Q: What is the target, and where does the binder sit?

A: It is a ferredoxin from Candidatus Moranbacteria, possibly just one domain of the protein. The site is a largely hydrophobic patch of loops and short helices, with acidic residues at its edges. Every structure and binding effect here comes from computation, with none measured in a laboratory.

Q: The target sequence is MAEHGAVIKHDQEKSPKTGAWRYMHPEVDKEKCIGCATCVPFCPDACIEMKKHKEGQRDKADIDYEYCKGCGVCAEVCPIKAITMKKK

The starting design, a 90-residue minibinder, is NPYNFLSLKKLKKYVDMMIKNFEETFNKLYKKGDKDKAKKRIERFEKRAYLLYRIIKENFGDDKEKIDFVERSVRDMLLLAKKKKKIVNQ

Co-folded model of the target and the binder:
Amino acid sequence: MAEHGAVIKHDQEKSPKTGAWRYMHPEVDKEKCIGCATCVPFCPDACIEMKKHKEGQRDKADIDYEYCKGCGVCAEVCPIKAITMKKK
Amino acid sequence: NPYNFLSLKKLKKYVDMMIKNFEETFNKLYKKGDKDKAKKRIERFEKRAYLLYRIIKENFGDDKEKIDFVERSVRDMLLLAKKKKKIVNQ
Repeated sequence: MAEHGAVIKHDQEKSPKTGAWRYMHPEVDKEKCIGCATCVPFCPDACIEMKKHKEGQRDKADIDYEYCKGCGVCAEVCPIKAITMKKK
Repeated sequence: NPYNFLSLKKLKKYVDMMIKNFEETFNKLYKKGDKDKAKKRIERFEKRAYLLYRIIKENFGDDKEKIDFVERSVRDMLLLAKKKKKIVNQ
């Protein structure tokens, strides 16, 4: 993605890109998640789906870490802050 | 409003990223001959397009520019999905 006319090799926004910071990943607090699915369309890696968590509850956000590049968009867009960025 | 971050400019950026990700992942899976995973990526892309449309309609209903953009974008995304379905189902 080229935001300033420069060639960018990947689109890790303002997330740290060196050292320990480049290994950050989102973690969903399944108890806080309300199942709204807001994070799903905005994930640039398309790595979030809604999956069953407990009987009688809405499906909760579930992240496929094989494809997640750690950009932090899901944590940013979550309306109840149920997703936090943590060190791997 | 939890969607204050979502300007029209950012919405356009997210749609571009959705399309690029879909094309790249579908093409890789199709070239490998993994038609089942390629089909699942088409379905995932369609779901993401419908969710985006719902979110914009529900939270920006009076914003004509965002509504017009997302209606056009979702139509284009669904047409792209239809094209890829024809390819993978041959």

How do they meet?

A: The binder's opening loop touches target T38, F42, V77 and P79. Its first helix lies against target F42, P44 and V73, and its second covers the stretch from target A37 to E49. Each round edits the parent, meaning the best design so far.

Q: What affinity change is expected from the first substitution, L51→M?

A: A decrease. In the binder's second helix, L51 rests against target A37, V40 and P41. Methionine is also hydrophobic, but longer and more flexible, and may fit this patch less well. The variant cannot be placed reliably, so its contacts are unknown.

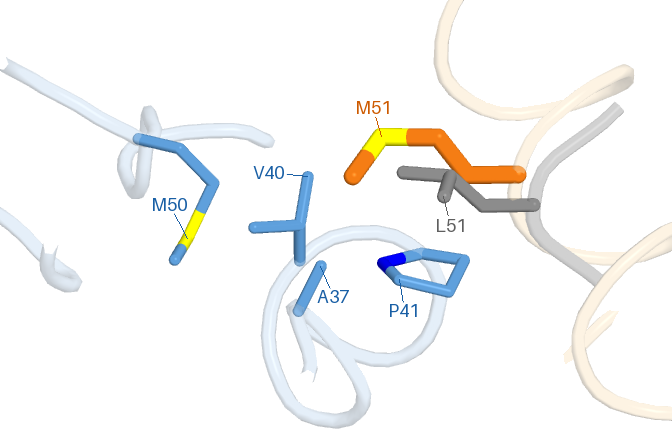
L51→M near target A37, V40 and P41, with the old side chain gray, the new one orange and target residues blue. In every panel, a dashed line is a polar contact in that particular model; the description keeps to bonds found in a majority of the models.

Q: With F22→R and E23→L together, is the variant predicted to retain less affinity than the parent?

A: No, it holds far more and becomes the parent. Neither first-helix position had a steady contact before, and L23 still has none. R22, however, hydrogen-bonds to the backbone of target V40 and C43 and leans on A46. Arginine suits exposed backbone carbonyls, being a long-reaching hydrogen-bond donor. The binder shifts, its L11 meeting target F42 while its R48 gives up bonds to V40 and C43. This round alone cannot divide the credit.

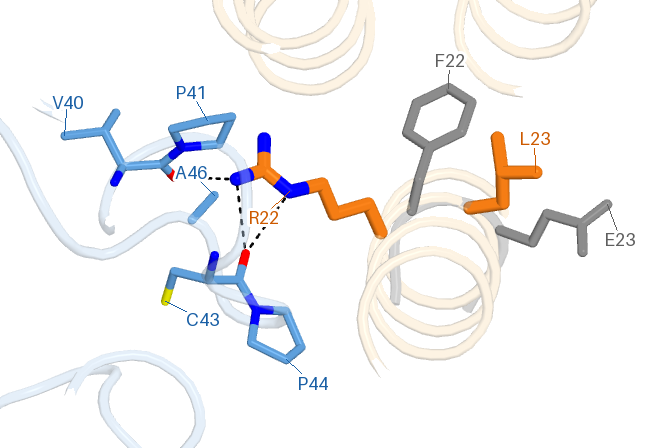
F22→R and E23→L near target V40, C43 and A46, with the old binder laid onto the new pose.

Q: Is modelled binding impaired by R22→A?

A: Yes, severely. Alanine cannot replace the bonds to target V40 and C43, and makes no steady contact. The binder moves, and its M18 leaves target F42 and P44. Since L23 is still present, this points to arginine as the important part of the previous pair.

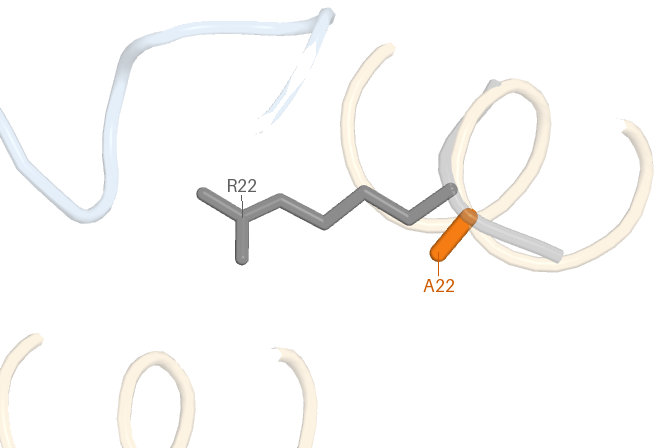
R22→A with the old binder laid onto the new pose and no target residue near enough to draw.

Q: What change in affinity is expected for R22→W?

A: A large decrease. Tryptophan has bulk and a hydrogen-bond donor, yet finds no lasting contact where arginine held target V40, C43 and A46. Binder R48 picks up C43 and A46, apparently without compensating. Size alone does not seem to serve here.

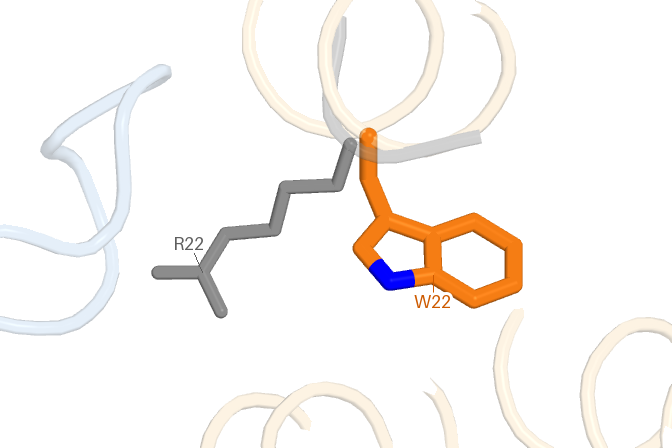
R22→W with the old binder laid onto the new pose and no target residue near enough to draw.

Q: Does combining L6→I and R22→L leave less predicted affinity?

A: Yes, much less. In the parent, loop residue L6 touches target V77, and R22 bonds to the target backbone. The variant has no dependable placement. Leucine's side chain cannot make those bonds, which may be explanation enough, but the effect of I6 is not separable.

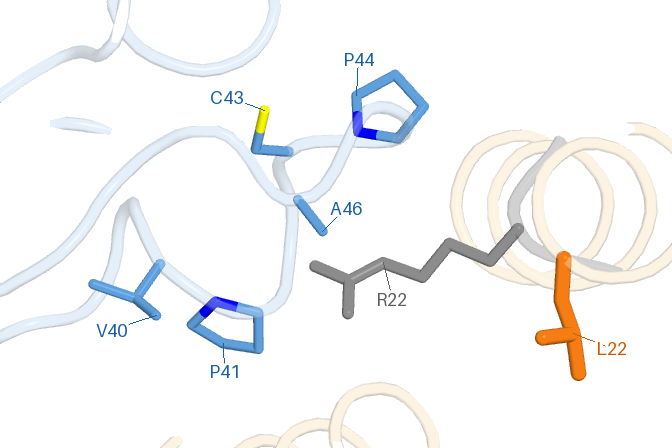
R22→L beside target V40, C43 and A46.

Q: Do K10→R and I55→Q impair binding in the predictions?

A: Yes, heavily. In the first helix, R10 keeps lysine's salt bridge to target E76. In the second, I55 covered target A37, T38 and P41, whereas Q55 hydrogen-bonds to the backbone of C36 and A37. Binder Y3 also loses target T38. Trading hydrophobic cover for polar bonds is a plausible cost, though neither substitution is tested alone.

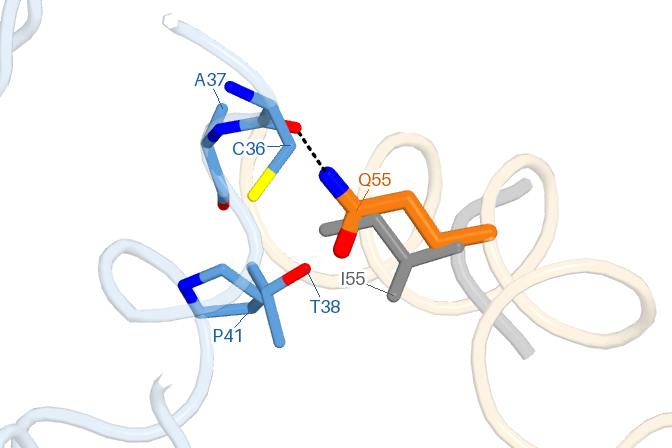
I55→Q near target C36, A37, T38 and P41, with the old binder laid onto the new pose.

Q: How is affinity expected to change with Y14→I?

A: It falls sharply. From the first helix, Y14 spreads across target F42, V73, E76 and V77 and hydrogen-bonds to E76. No trustworthy arrangement emerges with isoleucine, which probably lacks the reach and broad face to span those residues.

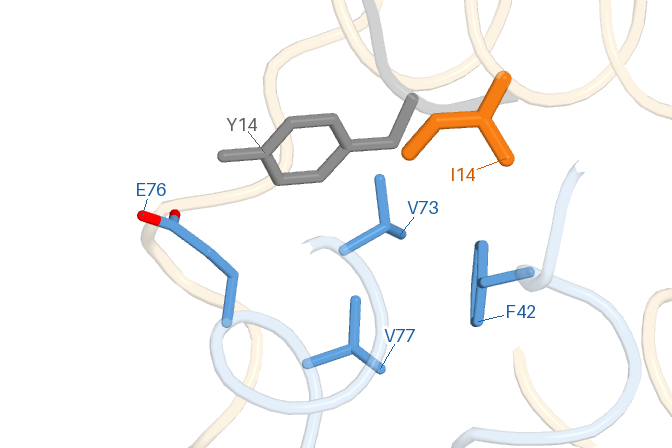
Y14→I among target F42, V73, E76 and V77.

Q: Is a variant with R22→P and R44→Q predicted to keep less affinity?

A: Yes, far less. P22 touches target A46 but cannot bond to V40 and C43, and proline tends to disrupt helices. In the binder's second helix, R44 bonded to the backbone of target A46; Q44 instead bonds to that of target I48 and touches E49. Losing R22 could account for the drop, leaving glutamine's effect uncertain.

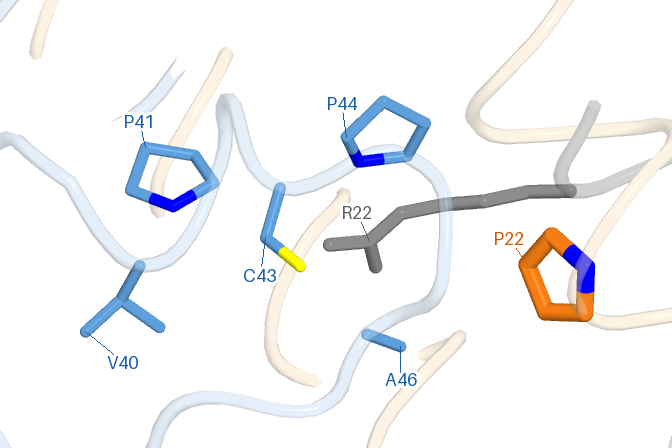
R22→P beside target V40, C43 and A46.

Q: Does Y3→L impair computed binding?

A: No, it's about preserved, and the parent stays. In the opening loop, Y3 hydrogen-bonds to target T38 and lies against T38 and P79. Leucine drops the bond but touches T38 and V77, while binder F5 leaves V77. Hydrophobic contact may be sufficient here.

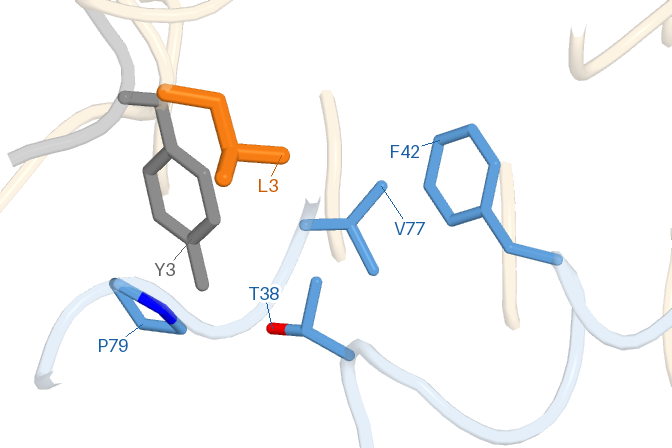
Y3→L near target T38, V77 and P79, with the old binder laid onto the new pose.

Q: What is the expected effect of M17→G on affinity?

A: An increase, and this variant becomes the parent. M17, in the first helix, rested on target P44, which glycine only grazes. One turn along, binder N21 gains hydrogen bonds to target D45 and the P44 backbone, although binder Y14 loses its bond to E76. Glycine usually destabilizes a helix, but removing the side chain may let this one settle against the target loop.

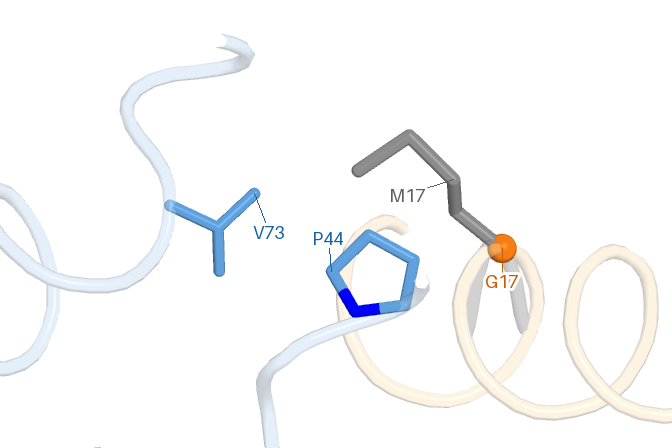
M17→G near target P44 and V73.

Q: With L51→I and L52→F, is less affinity predicted to remain?

A: Yes, a great deal less. I51 keeps target P41 but loses V40. Its second-helix neighbor F52 touches target P41 and F42, just as leucine did. Isoleucine's branching near the backbone or phenylalanine's bulk could spoil the fit, and the pair cannot tell us which.

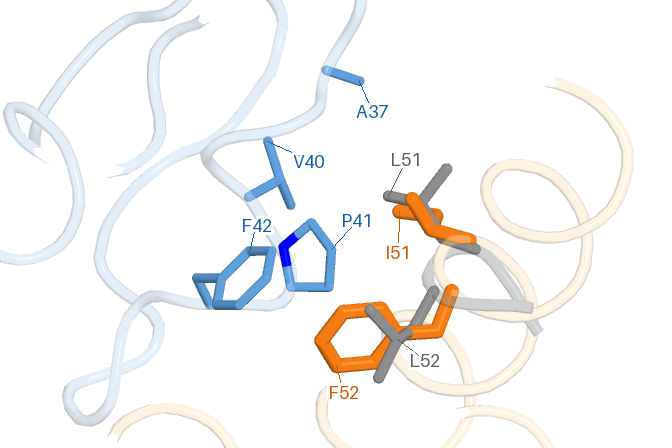
L51→I and L52→F against target A37, V40, P41 and F42.

Q: Is modelled binding impaired by L51→Y with I55→L?

A: Yes, greatly. Y51 retains leucine's contacts with target V40 and P41, and L55 adds target A37 to isoleucine's T38 and P41. The contacts do not explain the loss. Side-chain shape may matter more here than which residues are touched.

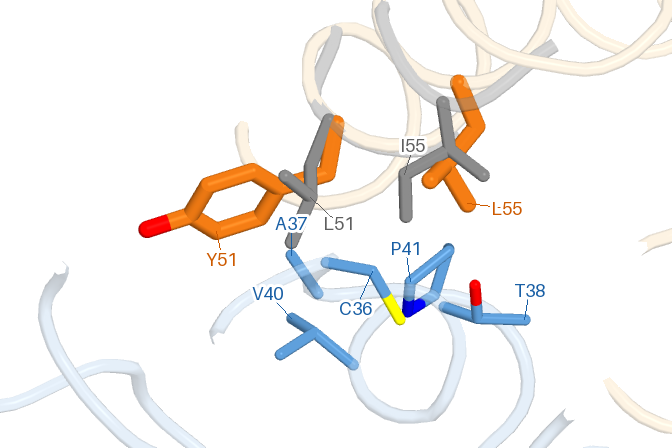
L51→Y and I55→L near target A37, T38, V40 and P41, with the old binder laid onto the new pose.

Q: What affinity change is expected from R22→E?

A: A steep decrease. The bonds to target V40 and C43 vanish, and glutamate only brushes A46. Binder N21 also loses its bond to target D45. A carboxylate cannot donate hydrogen bonds to carbonyls, and nearby D45 may repel it.

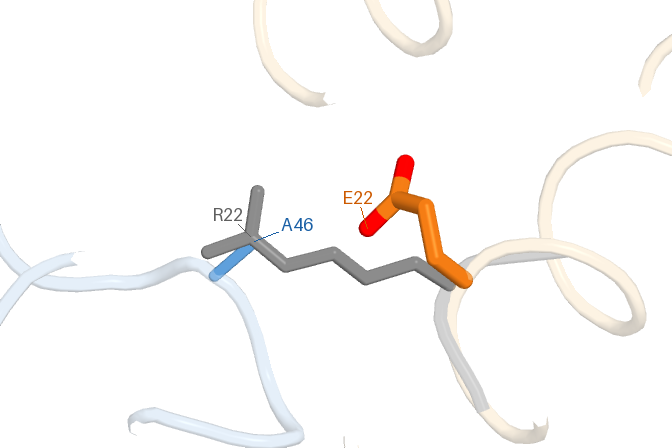
R22→E near target A46, with the old binder laid onto the new pose.

Q: Is the variant with R41→I and I55→L predicted to retain less affinity?

A: Yes, it retains less. Binder R41, in the second helix, bonded to the backbone of target D45, while I41 has no stable contact. L55 keeps target T38 and P41. Binder N21 loses its bonds to target P44 and D45, and binder R22 trades its bond to C43 for one to P44. That disturbed network may be the cost, but L55 could contribute too.

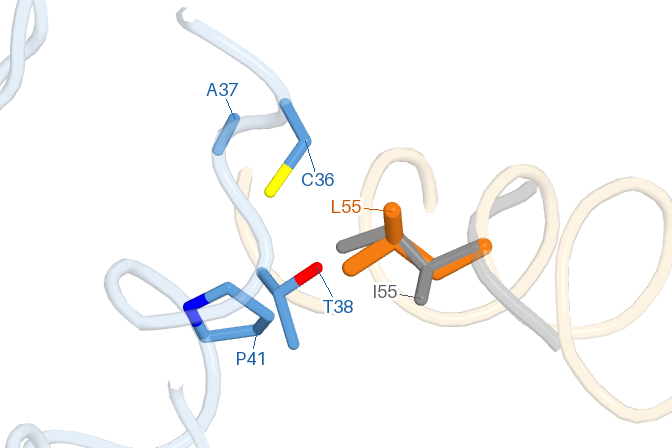
I55→L beside target A37, T38 and P41.

Q: Does R48→N impair predicted binding?

A: Not at all; it's enhanced, and this variant becomes the parent. Binder R48, in the second helix, lay against target V40 and P41, and asparagine keeps only P41. The contacts offer no clear reason for the gain. With R22 now holding the backbone that R48 originally bonded, a shorter, neutral residue may ease crowding or charge repulsion.

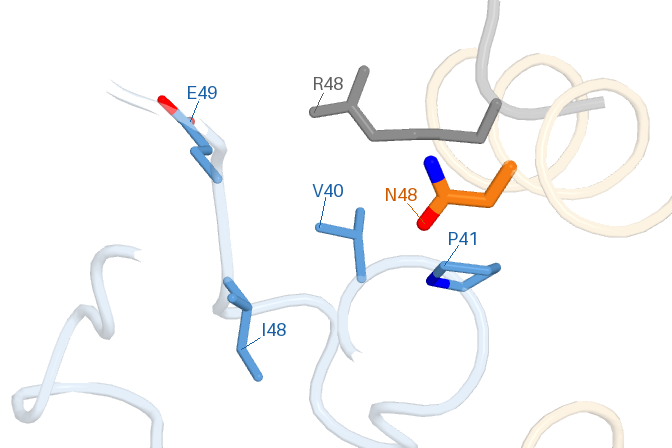
R48→N near target V40, P41, I48 and E49.

Q: And what is the expected affinity change for R22→F?

A: A large decrease. The original phenylalanine makes no steady contact in place of arginine's hold on target V40, C43 and A46. The binder shifts, its Y3 and F5 leaving target P79 and its L11 leaving F42. Because L23 remains, this reversal supports arginine as the main source of that pair's gain.

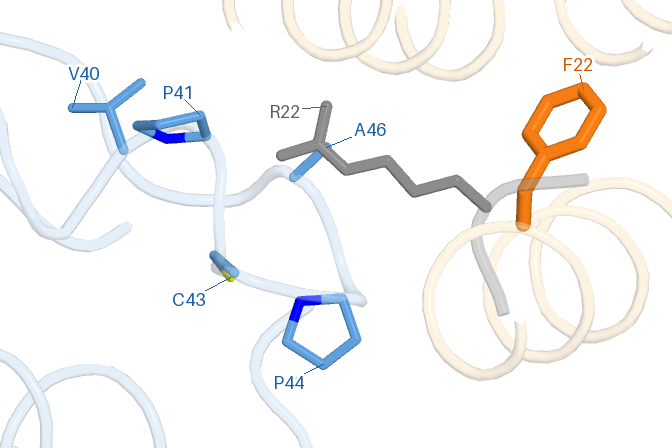
R22→F beside target V40, C43 and A46.

Q: Which design is best overall?

A: The one carrying M17→G, F22→R, E23→L and R48→N. It is predicted to bind far better than the start, with a confidently modelled interface. Its sequence is NPYNFLSLKKLKKYVDGMIKNRLETFNKLYKKGDKDKAKKRIERFEKNAYLLYRIIKENFGDDKEKIDFVERSVRDMLLLAKKKKKIVNQ

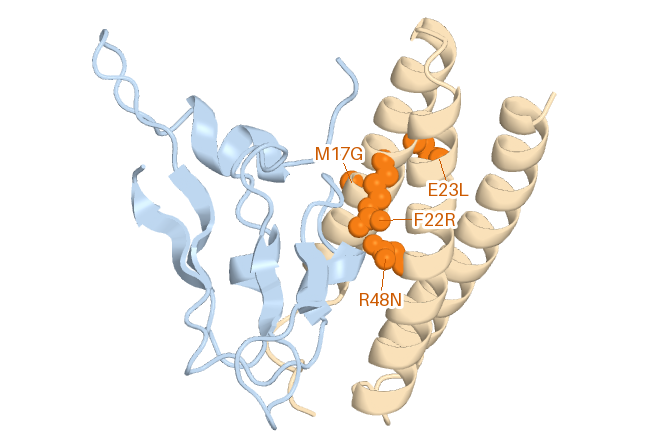
The final complex, with the target pale blue, the binder pale orange and side chains that differ from the start as orange spheres.

Q: What does this target want from a binder?

A: The predictions most clearly favor arginine at binder position 22, donating hydrogen bonds to the backbone of target V40 and C43. Small, aromatic and acidic replacements all fare much worse. Nearby, binder N21, R41 and R44 make polar contacts along target P44, D45 and A46.

They also favor hydrophobic cover around target P41 and F42. That means tyrosine at binder position 14, supported by L11, V15 and M18, with L51, L52 and I55 on the second helix. Reshaping that trio looks risky, though most of the evidence comes from paired substitutions. At the rim, binder K10 pairs with target E76, and binder position 3 accepts tyrosine or leucine.

Finally, they favor less bulk at binder positions 17 and 48, where glycine and asparagine improve predicted binding despite touching less of the target themselves. Avoid adding size or hydrogen bonds at the expense of the existing fit.